# Antibody Fv design against a Bacillales DUF7296 domain-containing protein

Target sequence: MSLKYYTAHQNNSGGYFIQNNDVRETVIIQANNVEDALKKLEMITEDYSEYCPCCGERWSEYWDDEDGTEQPMIYGENVYETSPTMFRESAIIYHADGRKEIVVHESKGDI

Starting Fv, with heavy (HC) and light (LC) chains each numbered sequentially: VH: QVQLQQSGPELVKPGVSVKISCKASGYTFTDYSTYWVKQRPGQGLEWIGWISPRDGETKYNEKFKGKATLTADTSSSTASMQLSSLTSEDSAVYFCARVGLNEKPYWGQGTSVTVSS VL: DIVLTQSPASLAVSLGQRATISCRASESYKLLSSPPVNWYQQKPGQPPKLLIYRNDKLESGIPARFSGSGSRTDFTLTINPVEADDVATYYCQQAPNGGSTFGSGTKLEIK

The two are predicted to dock like this:
Amino acid sequence: MSLKYYTAHQNNSGGYFIQNNDVRETVIIQANNVEDALKKLEMITEDYSEYCPCCGERWSEYWDDEDGTEQPMIYGENVYETSPTMFRESAIIYHADGRKEIVVHESKGDI
Amino acid sequence: QVQLQQSGPELVKPGVSVKISCKASGYTFTDYSTYWVKQRPGQGLEWIGWISPRDGETKYNEKFKGKATLTADTSSSTASMQLSSLTSEDSAVYFCARVGLNEKPYWGQGTSVTVSS
Amino acid sequence: DIVLTQSPASLAVSLGQRATISCRASESYKLLSSPPVNWYQQKPGQPPKLLIYRNDKLESGIPARFSGSGSRTDFTLTINPVEADDVATYYCQQAPNGGSTFGSGTKLEIK
């Protein structure tokens, strides 16, 4: 078995994102397989799970890549090279060794 | 308490644009998304899109990209939908709703748009 | 894109009997879990009214004769017993990945 990264997102359909030391707009989990990643995600998001009947769950039901990636990625782009979008500015990585790493995306030339 | 007051009926000619407003009261406008649906006479519901007034993010049903434009004005607590290049297919009732996490939706009364040559 | 197919398109039921409405979701892409289904009632000239959310949760103020069941791609709304006030069109709905889609609708009539 090899460790891979699994990327999950908050939906903005409910009107806002939760951003703190546990969760960001994007949560990336290093795990042996997608089933273990889901268990970790459920534990991480347990206190932040919310539902909107018209707009769905706070957490998207889709991983970016259900097979996982060799590096921490957001929609096929390396997390460390991702620029902020108008709506999404940060990610948090839960490494398999227990480290939590917050990545704040930097806009080049944006003041 | 929570209320969404939509603008009145529109009778318009093909090819023009129309703007439907949805004025919110009884809640903090920037804490909730505004959700839009279309319903043609005798037909089912179609989701158009939603807008988050906090940051202006939108998501559209692909069928309505280029047809509908969603905006929000936080100073007046008003969400709006502009429908462009109207055709008879755009004749429908349009509903807005306040949607939010752990909340039931609260709907506006509907706005009828009739496109007539 | 996910398509929700309801059956039947219309249904005539005697007062006091059971009505059963089915909703089937297509799978156009792999999901981590099946999105839950919500059920709405709509009477002519009115906006939709939420009855059931997250497959089987009864919304506040909705009579217990409405119930929902199902999982994955097959979902059911049950009305038992049917009353005259239940004449309406019923829609299933899902909100996967922050989007939304409605079923085709089922008209309920009293025979």
């Amino acid at each position: 078995m090899s460790l891979k990264y699994y990327t999950a997102h908050q939906n903005n359909s409910g009107g806002y994102f939760i951003q703190n030391n546990d969760v960001r707009e994007t949560v990336i989990i290093q795990a042996n397989n997608v089933e273990d990643a889901l268990k970790k995600l459920e534990m991480i998001t347990e206190d932040y799970s919310e539902y909107c009947p018209c707009c769905g769950e706070r957490w998207s039901e889709y991983w970016d890549d259900e097979d996982g990636t060799e590096q921490p990625m957001i929609y096929g782009e390396n997390v460390y090279e991702t620029s902020p979008t108008m709506f999404r500015e940060s990610a948090i990585i839960y490494h398999a060794d227990g480290r939590k790493e917050i990545v704040v995306h930097e806009s080049k030339g944006d003041i | 308490q929570v209320q969404l007051q939509q603008s009145g009926p529109e009778l318009v000619k093909p090819g023009v644009s129309v703007k439907i407003s949805c004025k919110a009261s009884g809640y903090t406008f920037t804490d909730y998304s505004t959700y839009w649906v279309k319903q043609r006479p005798g037909q089912g519901l179609e989701w158009i899109g939603w807008i988050s007034p906090r940051d202006g993010e939108t998501k559209y049903n692909e069928k309505f990209k280029g047809k509908a434009t969603l905006t929000a004005d936080t100073s007046s607590s008003t969400a709006s939908m502009q429908l462009s290049s109207l055709t008879s297919e755009d004749s429908a009732v349009y509903f807005c709703a306040r949607v939010g996490l752990n909340e039931k939706p609260y709907w506006g009364q509907g706005t009828s748009v009739t496109v007539s040559s | 894109d996910i398509v929700l197919t309801q059956s039947p398109a219309s249904l005539a039921v005697s007062l006091g009997q059971r009505a059963t409405i089915s909703c089937r979701a297509s799978e156009s892409y792999k999901l981590l879990s099946s999105p839950p289904v919500n059920w709405y009632q709509q009477k002519p000239g009115q906006p939709p009214k939420l009855l059931i959310y997250r497959n089987d949760k009864l919304e506040s103020g909705i009579p217990a004769r409405f119930s929902g069941s199902g999982s994955r791609t097959d979902f059911t709304l049950t009305i038992n017993p049917v009353e005259a006030d239940d004449v309406a069109t019923y829609y299933c709905q899902q909100a996967p990945n922050g989007g939304s889609t409605f079923g085709s609708g089922t008209k309920l009539e009293i025979k």

All structures and outcomes here are computational predictions, and none has been confirmed by experiment.

## 1. LC N38M

LC N38M ranks worse than the starting design, which remains the reference. In CDR-L1, N38 lies against target Y51 and P53, hydrogen bonding to Y51 and the P53 backbone. Methionine cannot reproduce that polar pairing, a likely cause, though the candidate has no reliable pose to inspect.

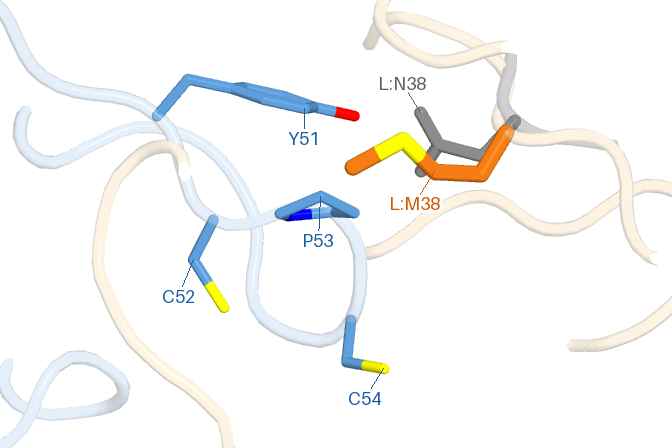
LC N38M overlaid on the reference pose near target Y51, C52, P53 and C54, with the old side chain gray, the new one orange and target residues blue. Here and below, any dashes link polar atoms that lie close in one sampled model; the text counts only contacts that most of the models share.

## 2. HC G100L

The modelled interaction gets weaker with HC G100L, so the mutation is dropped. G100 in CDR-H3 only grazes target G14, Y51 and C52. The leucine's placement is uncertain, but it may crowd the site or restrict a backbone shape that glycine allows.

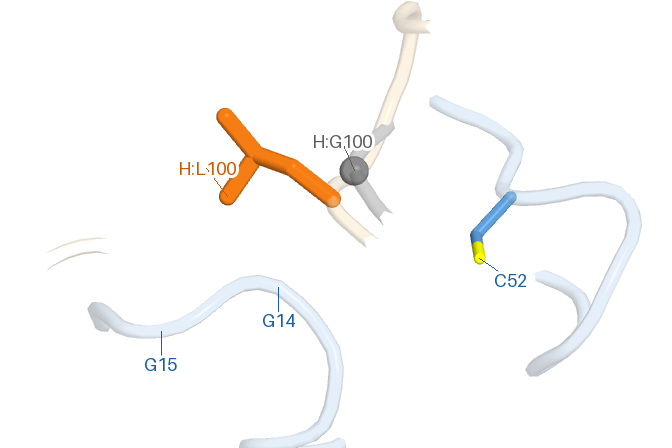
HC G100L with target G14, G15 and C52.

## 3. LC A95R

LC A95R ranks far worse and is discarded. The methyl group of A95 in CDR-L3 rests against target C55. A long, charged arginine plausibly does not fit this close contact, although no dependable binding geometry emerges.

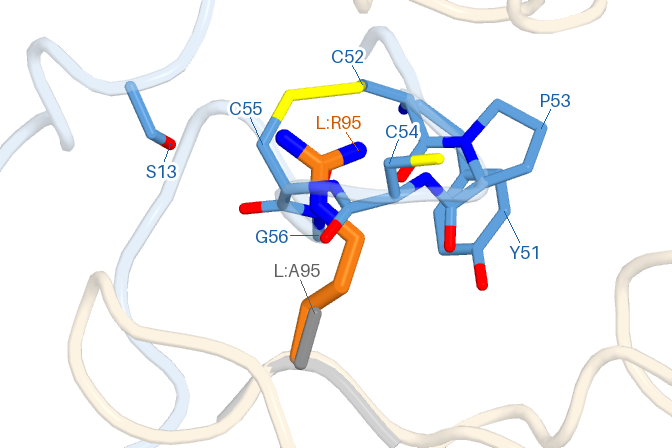
LC A95R overlaid on the reference pose beside target S13 and the stretch from Y51 to G56.

## 4. HC D55F and HC N102R

Together, HC D55F and HC N102R weaken the modelled interaction, and neither is kept. D55 in CDR-H2 hydrogen bonds to target N12 and touches F87. N102 in CDR-H3 sits against target E50 and hydrogen bonds to the Y51 backbone. Phenylalanine might seem to suit F87, and arginine E50, but the pair yields no trustworthy pose, and their effects cannot be separated.

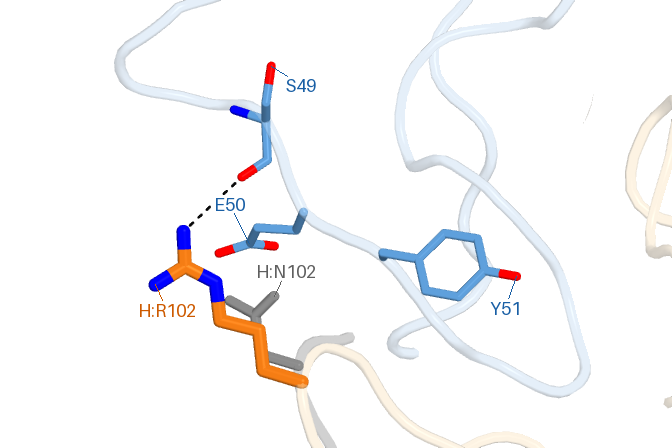
HC N102R with target S49, E50 and Y51.

## 5. HC G100P and LC R54F

The candidate carrying HC G100P and LC R54F ranks far worse, leaving the reference unchanged. LC R54 in CDR-L2 lies against target Y51 and forms a salt bridge with target E57, which phenylalanine cannot do. Proline also constrains CDR-H3 where glycine made only slight contact. The pose is unresolved, and either mutation could be responsible.

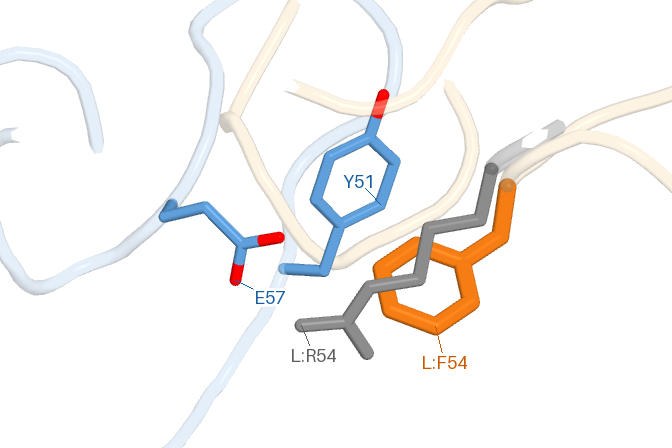
LC R54F overlaid on the reference pose near target Y51 and E57.

## 6. LC Y29N

LC Y29N leaves the modelled interaction about level and is not adopted. Y29 in CDR-L1 leans on target Y62, whereas asparagine finds no consistent partner. HC L101 also loses contact with target R58, and LC N97 its hydrogen bond to target S60. These contacts appear dispensable here.

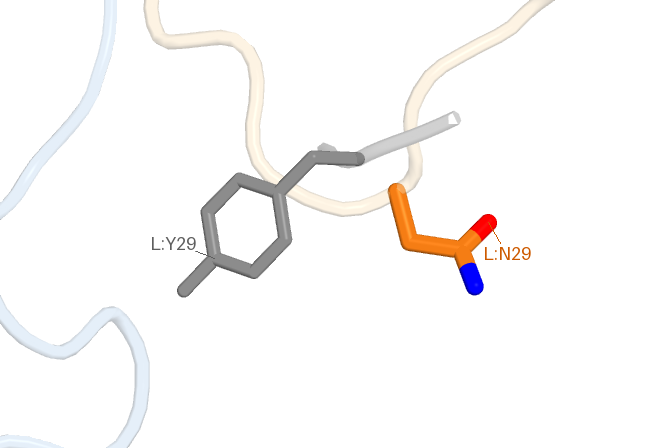
LC Y29N with the reference overlaid on the new pose and no target residue near enough to draw.

## 7. HC R54F

With HC R54F, the candidate ranks worse and is set aside. This CDR-H2 arginine hydrogen bonds to target N12 and the G15 backbone while lying against Y16. Phenylalanine could in principle stack with Y16 but has no side-chain donors, which may explain the loss. Its actual position is uncertain.

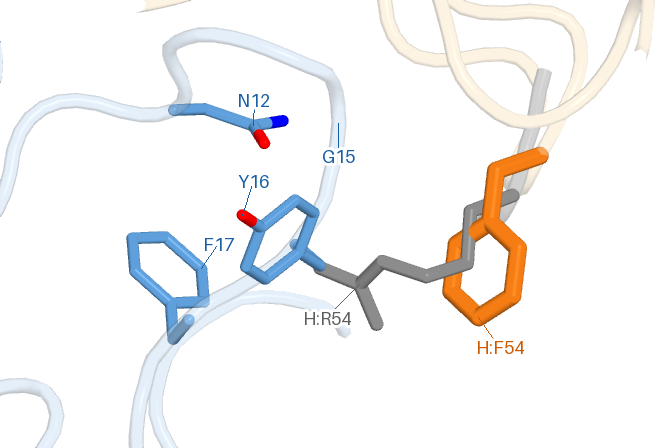
HC R54F with target N12, G15, Y16 and F17.

## 8. HC S33P and HC L101V

Combining HC S33P with HC L101V gives a weaker modelled interaction, so both are dropped. S33 in CDR-H1 hydrogen bonds to the target S13 backbone, and L101 in CDR-H3 contacts target G14, E50, Y51 and R58. Proline removes the hydroxyl and valine shortens the reach. Either could matter, and there is no reliable pose to consult.

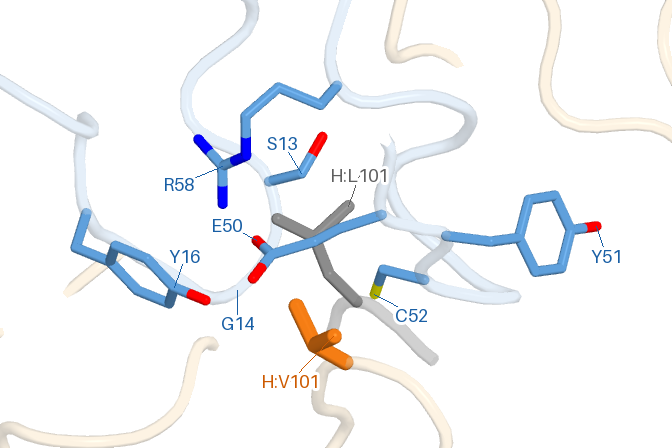
HC L101V among target S13, G14, Y16, E50, Y51, C52 and R58.

## 9. HC N102Y

HC N102Y ranks far worse, and the starting design is still the reference. N102 holds CDR-H3 close to target E50 and Y51, partly through a hydrogen bond between backbones. A bulky ring may disturb that approach, consistent with the earlier arginine candidate, though this pose is also unreliable.

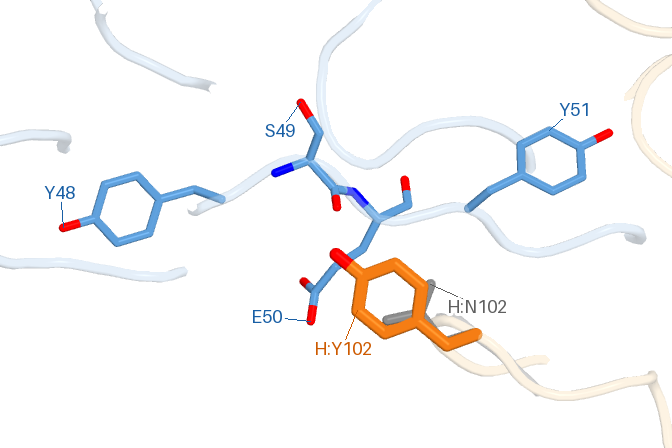
HC N102Y overlaid on the reference pose near target Y48, S49, E50 and Y51.

## 10. HC S52N

The modelled interaction gets stronger with HC S52N, which becomes the reference. S52 in CDR-H2 only brushes target N12 and G15, while the longer asparagine hydrogen bonds to both the side chain and backbone of N12. HC E57 also gains a salt bridge to target R88. These additions may outweigh the loss of LC L32 packing against target E61 and the LC N97 bond to target S60.

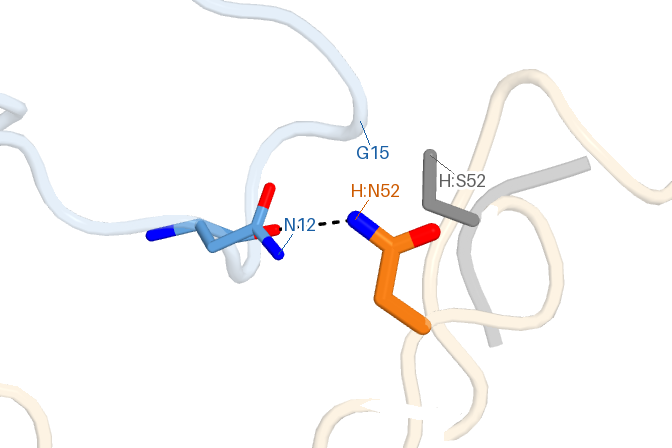
HC S52N with target N12 and G15.

## 11. HC R54L

HC R54L ranks worse than the new reference and is not retained. Arginine hydrogen bonds to target N12 and the G15 backbone and contacts Y16 and F87, but leucine merely skims G15. Taken with the phenylalanine result, this suggests that hydrophobic bulk cannot replace arginine's reach and polar tip.

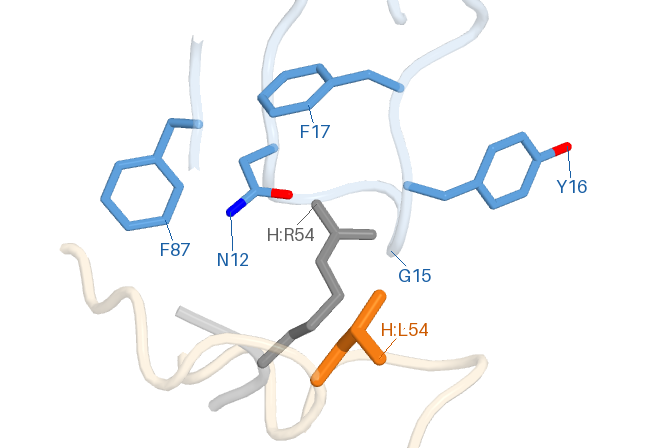
HC R54L with target N12, G15, Y16, F17 and F87.

## 12. HC L101W and HC N102D

HC L101W with HC N102D strengthens the modelled interaction, and both join N52 in the reference. Tryptophan keeps leucine's contacts with target G14, E50, Y51 and R58, extends to N11, Y16, C52 and E57, and hydrogen bonds to the Y16 backbone. Aspartate, similar in size to asparagine, preserves the bonds to the target Y51 backbone despite lying beside acidic E50. HC N52 also settles against target N12. The indole's broader fit is a plausible explanation, but neither mutation is tested alone.

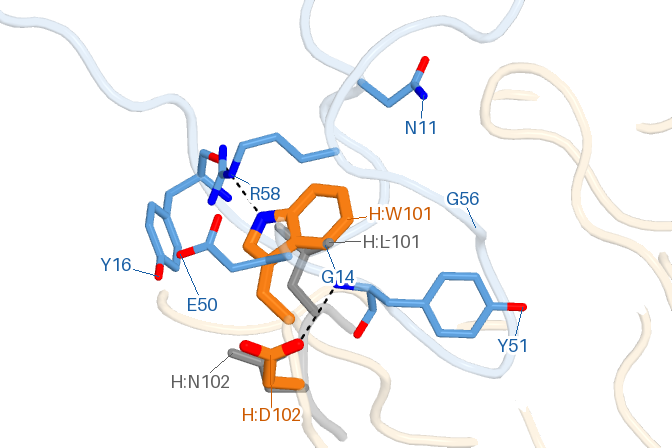
HC L101W and HC N102D with target N11, G14, Y16, E50, Y51, G56 and R58.

## 13. HC N52S

Reverting with HC N52S ranks better, making this candidate the reference. Asparagine touches and hydrogen bonds to target N12 and G15, whereas serine keeps only the bond to the G15 backbone. Elsewhere, LC K30 gains contact with target Y62 and LC L32 loses contact with target L38. These changes do not clearly explain the gain. The preferred residue at HC 52 may depend on the CDR-H3 sequence.

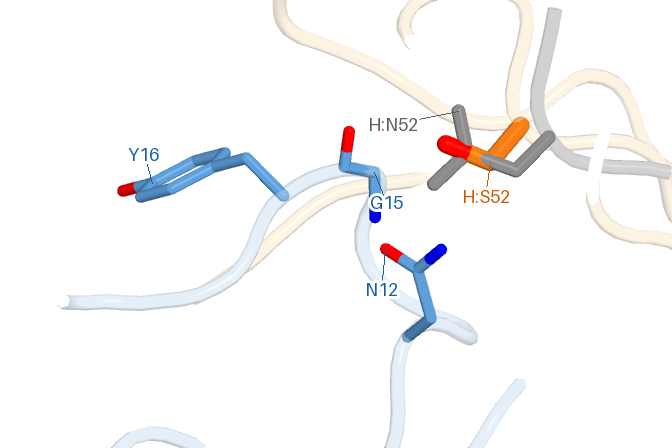
HC N52S with target N12, G15 and Y16.

## 14. LC N97L

The modelled interaction becomes much weaker with LC N97L, which is discarded. N97 in CDR-L3 touches target Y62 and hydrogen bonds through its backbone to target E61. Leucine could in principle keep a backbone bond, so the cause may be altered loop shape or lost polarity. The pose is too uncertain to tell.

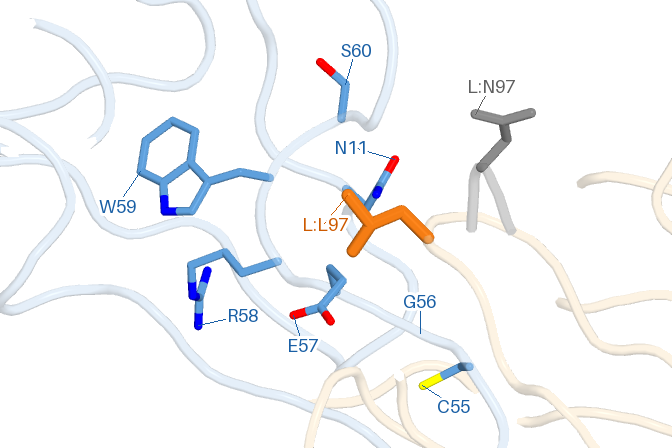
LC N97L overlaid on the reference pose near target N11 and the stretch from C55 to S60.

## 15. HC Y32S and HC G56M

The pair HC Y32S and HC G56M ranks far worse, so the reference stands. Y32 in CDR-H1 lightly touches target G14 and G15, and G56 in CDR-H2 grazes target F87. Serine instead brushes target D97, methionine makes no lasting contact, and LC K30 and L31 leave target Y62. This suggests a shifted binding pose, for which neither mutation can be singled out.

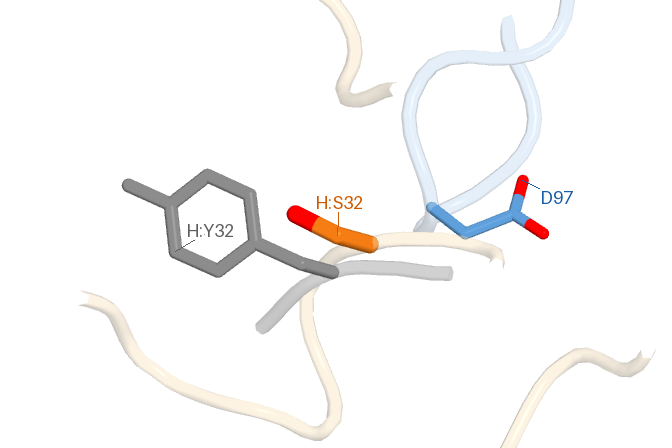
HC Y32S near target D97, with the reference overlaid on the new pose.

## Final design

The best design is candidate 13, which differs from the start only by HC L101W and HC N102D. It ranks far better than the start, and its interface is predicted with confidence.

Final sequence: VH: QVQLQQSGPELVKPGVSVKISCKASGYTFTDYSTYWVKQRPGQGLEWIGWISPRDGETKYNEKFKGKATLTADTSSSTASMQLSSLTSEDSAVYFCARVGWDEKPYWGQGTSVTVSS VL: DIVLTQSPASLAVSLGQRATISCRASESYKLLSSPPVNWYQQKPGQPPKLLIYRNDKLESGIPARFSGSGSRTDFTLTINPVEADDVATYYCQQAPNGGSTFGSGTKLEIK

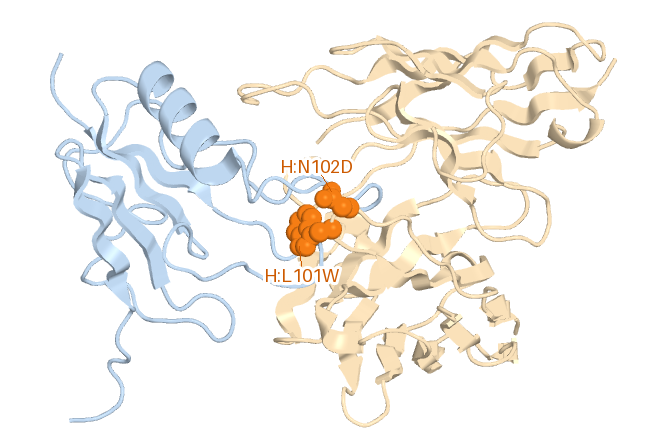
The final complex, with the target pale blue, the binder pale orange and side chains that differ from the start as orange spheres.

## What this target wants

The predictions favor a large aromatic at HC 101, between target G14, Y16, Y51 and R58, paired with a compact polar residue at HC 102 against the Y51 backbone. Tryptophan with aspartate ranks best, even with target E50 nearby.

Around target N12 to G15, they favor polar side chains: HC S33, R54, D55 and E57, with serine at HC 52 once CDR-H3 carries W101 and D102. The target's Y51 to C55 loop is held by LC N38 and R54, the latter also pairing with target E57, and by nonpolar contacts from HC Y35, V99 and P105 and LC A95. LC L32 and N97 engage target E61 and Y62, while LC Y29 appears replaceable.

The predictions argue against bulk at HC 100, HC 102 or LC 95, and against hydrophobic replacements for HC R54, LC N38 or LC N97. Lightly contacting loop residues such as HC Y32 and G56 also warrant care, since changing them together greatly weakens the modelled interaction.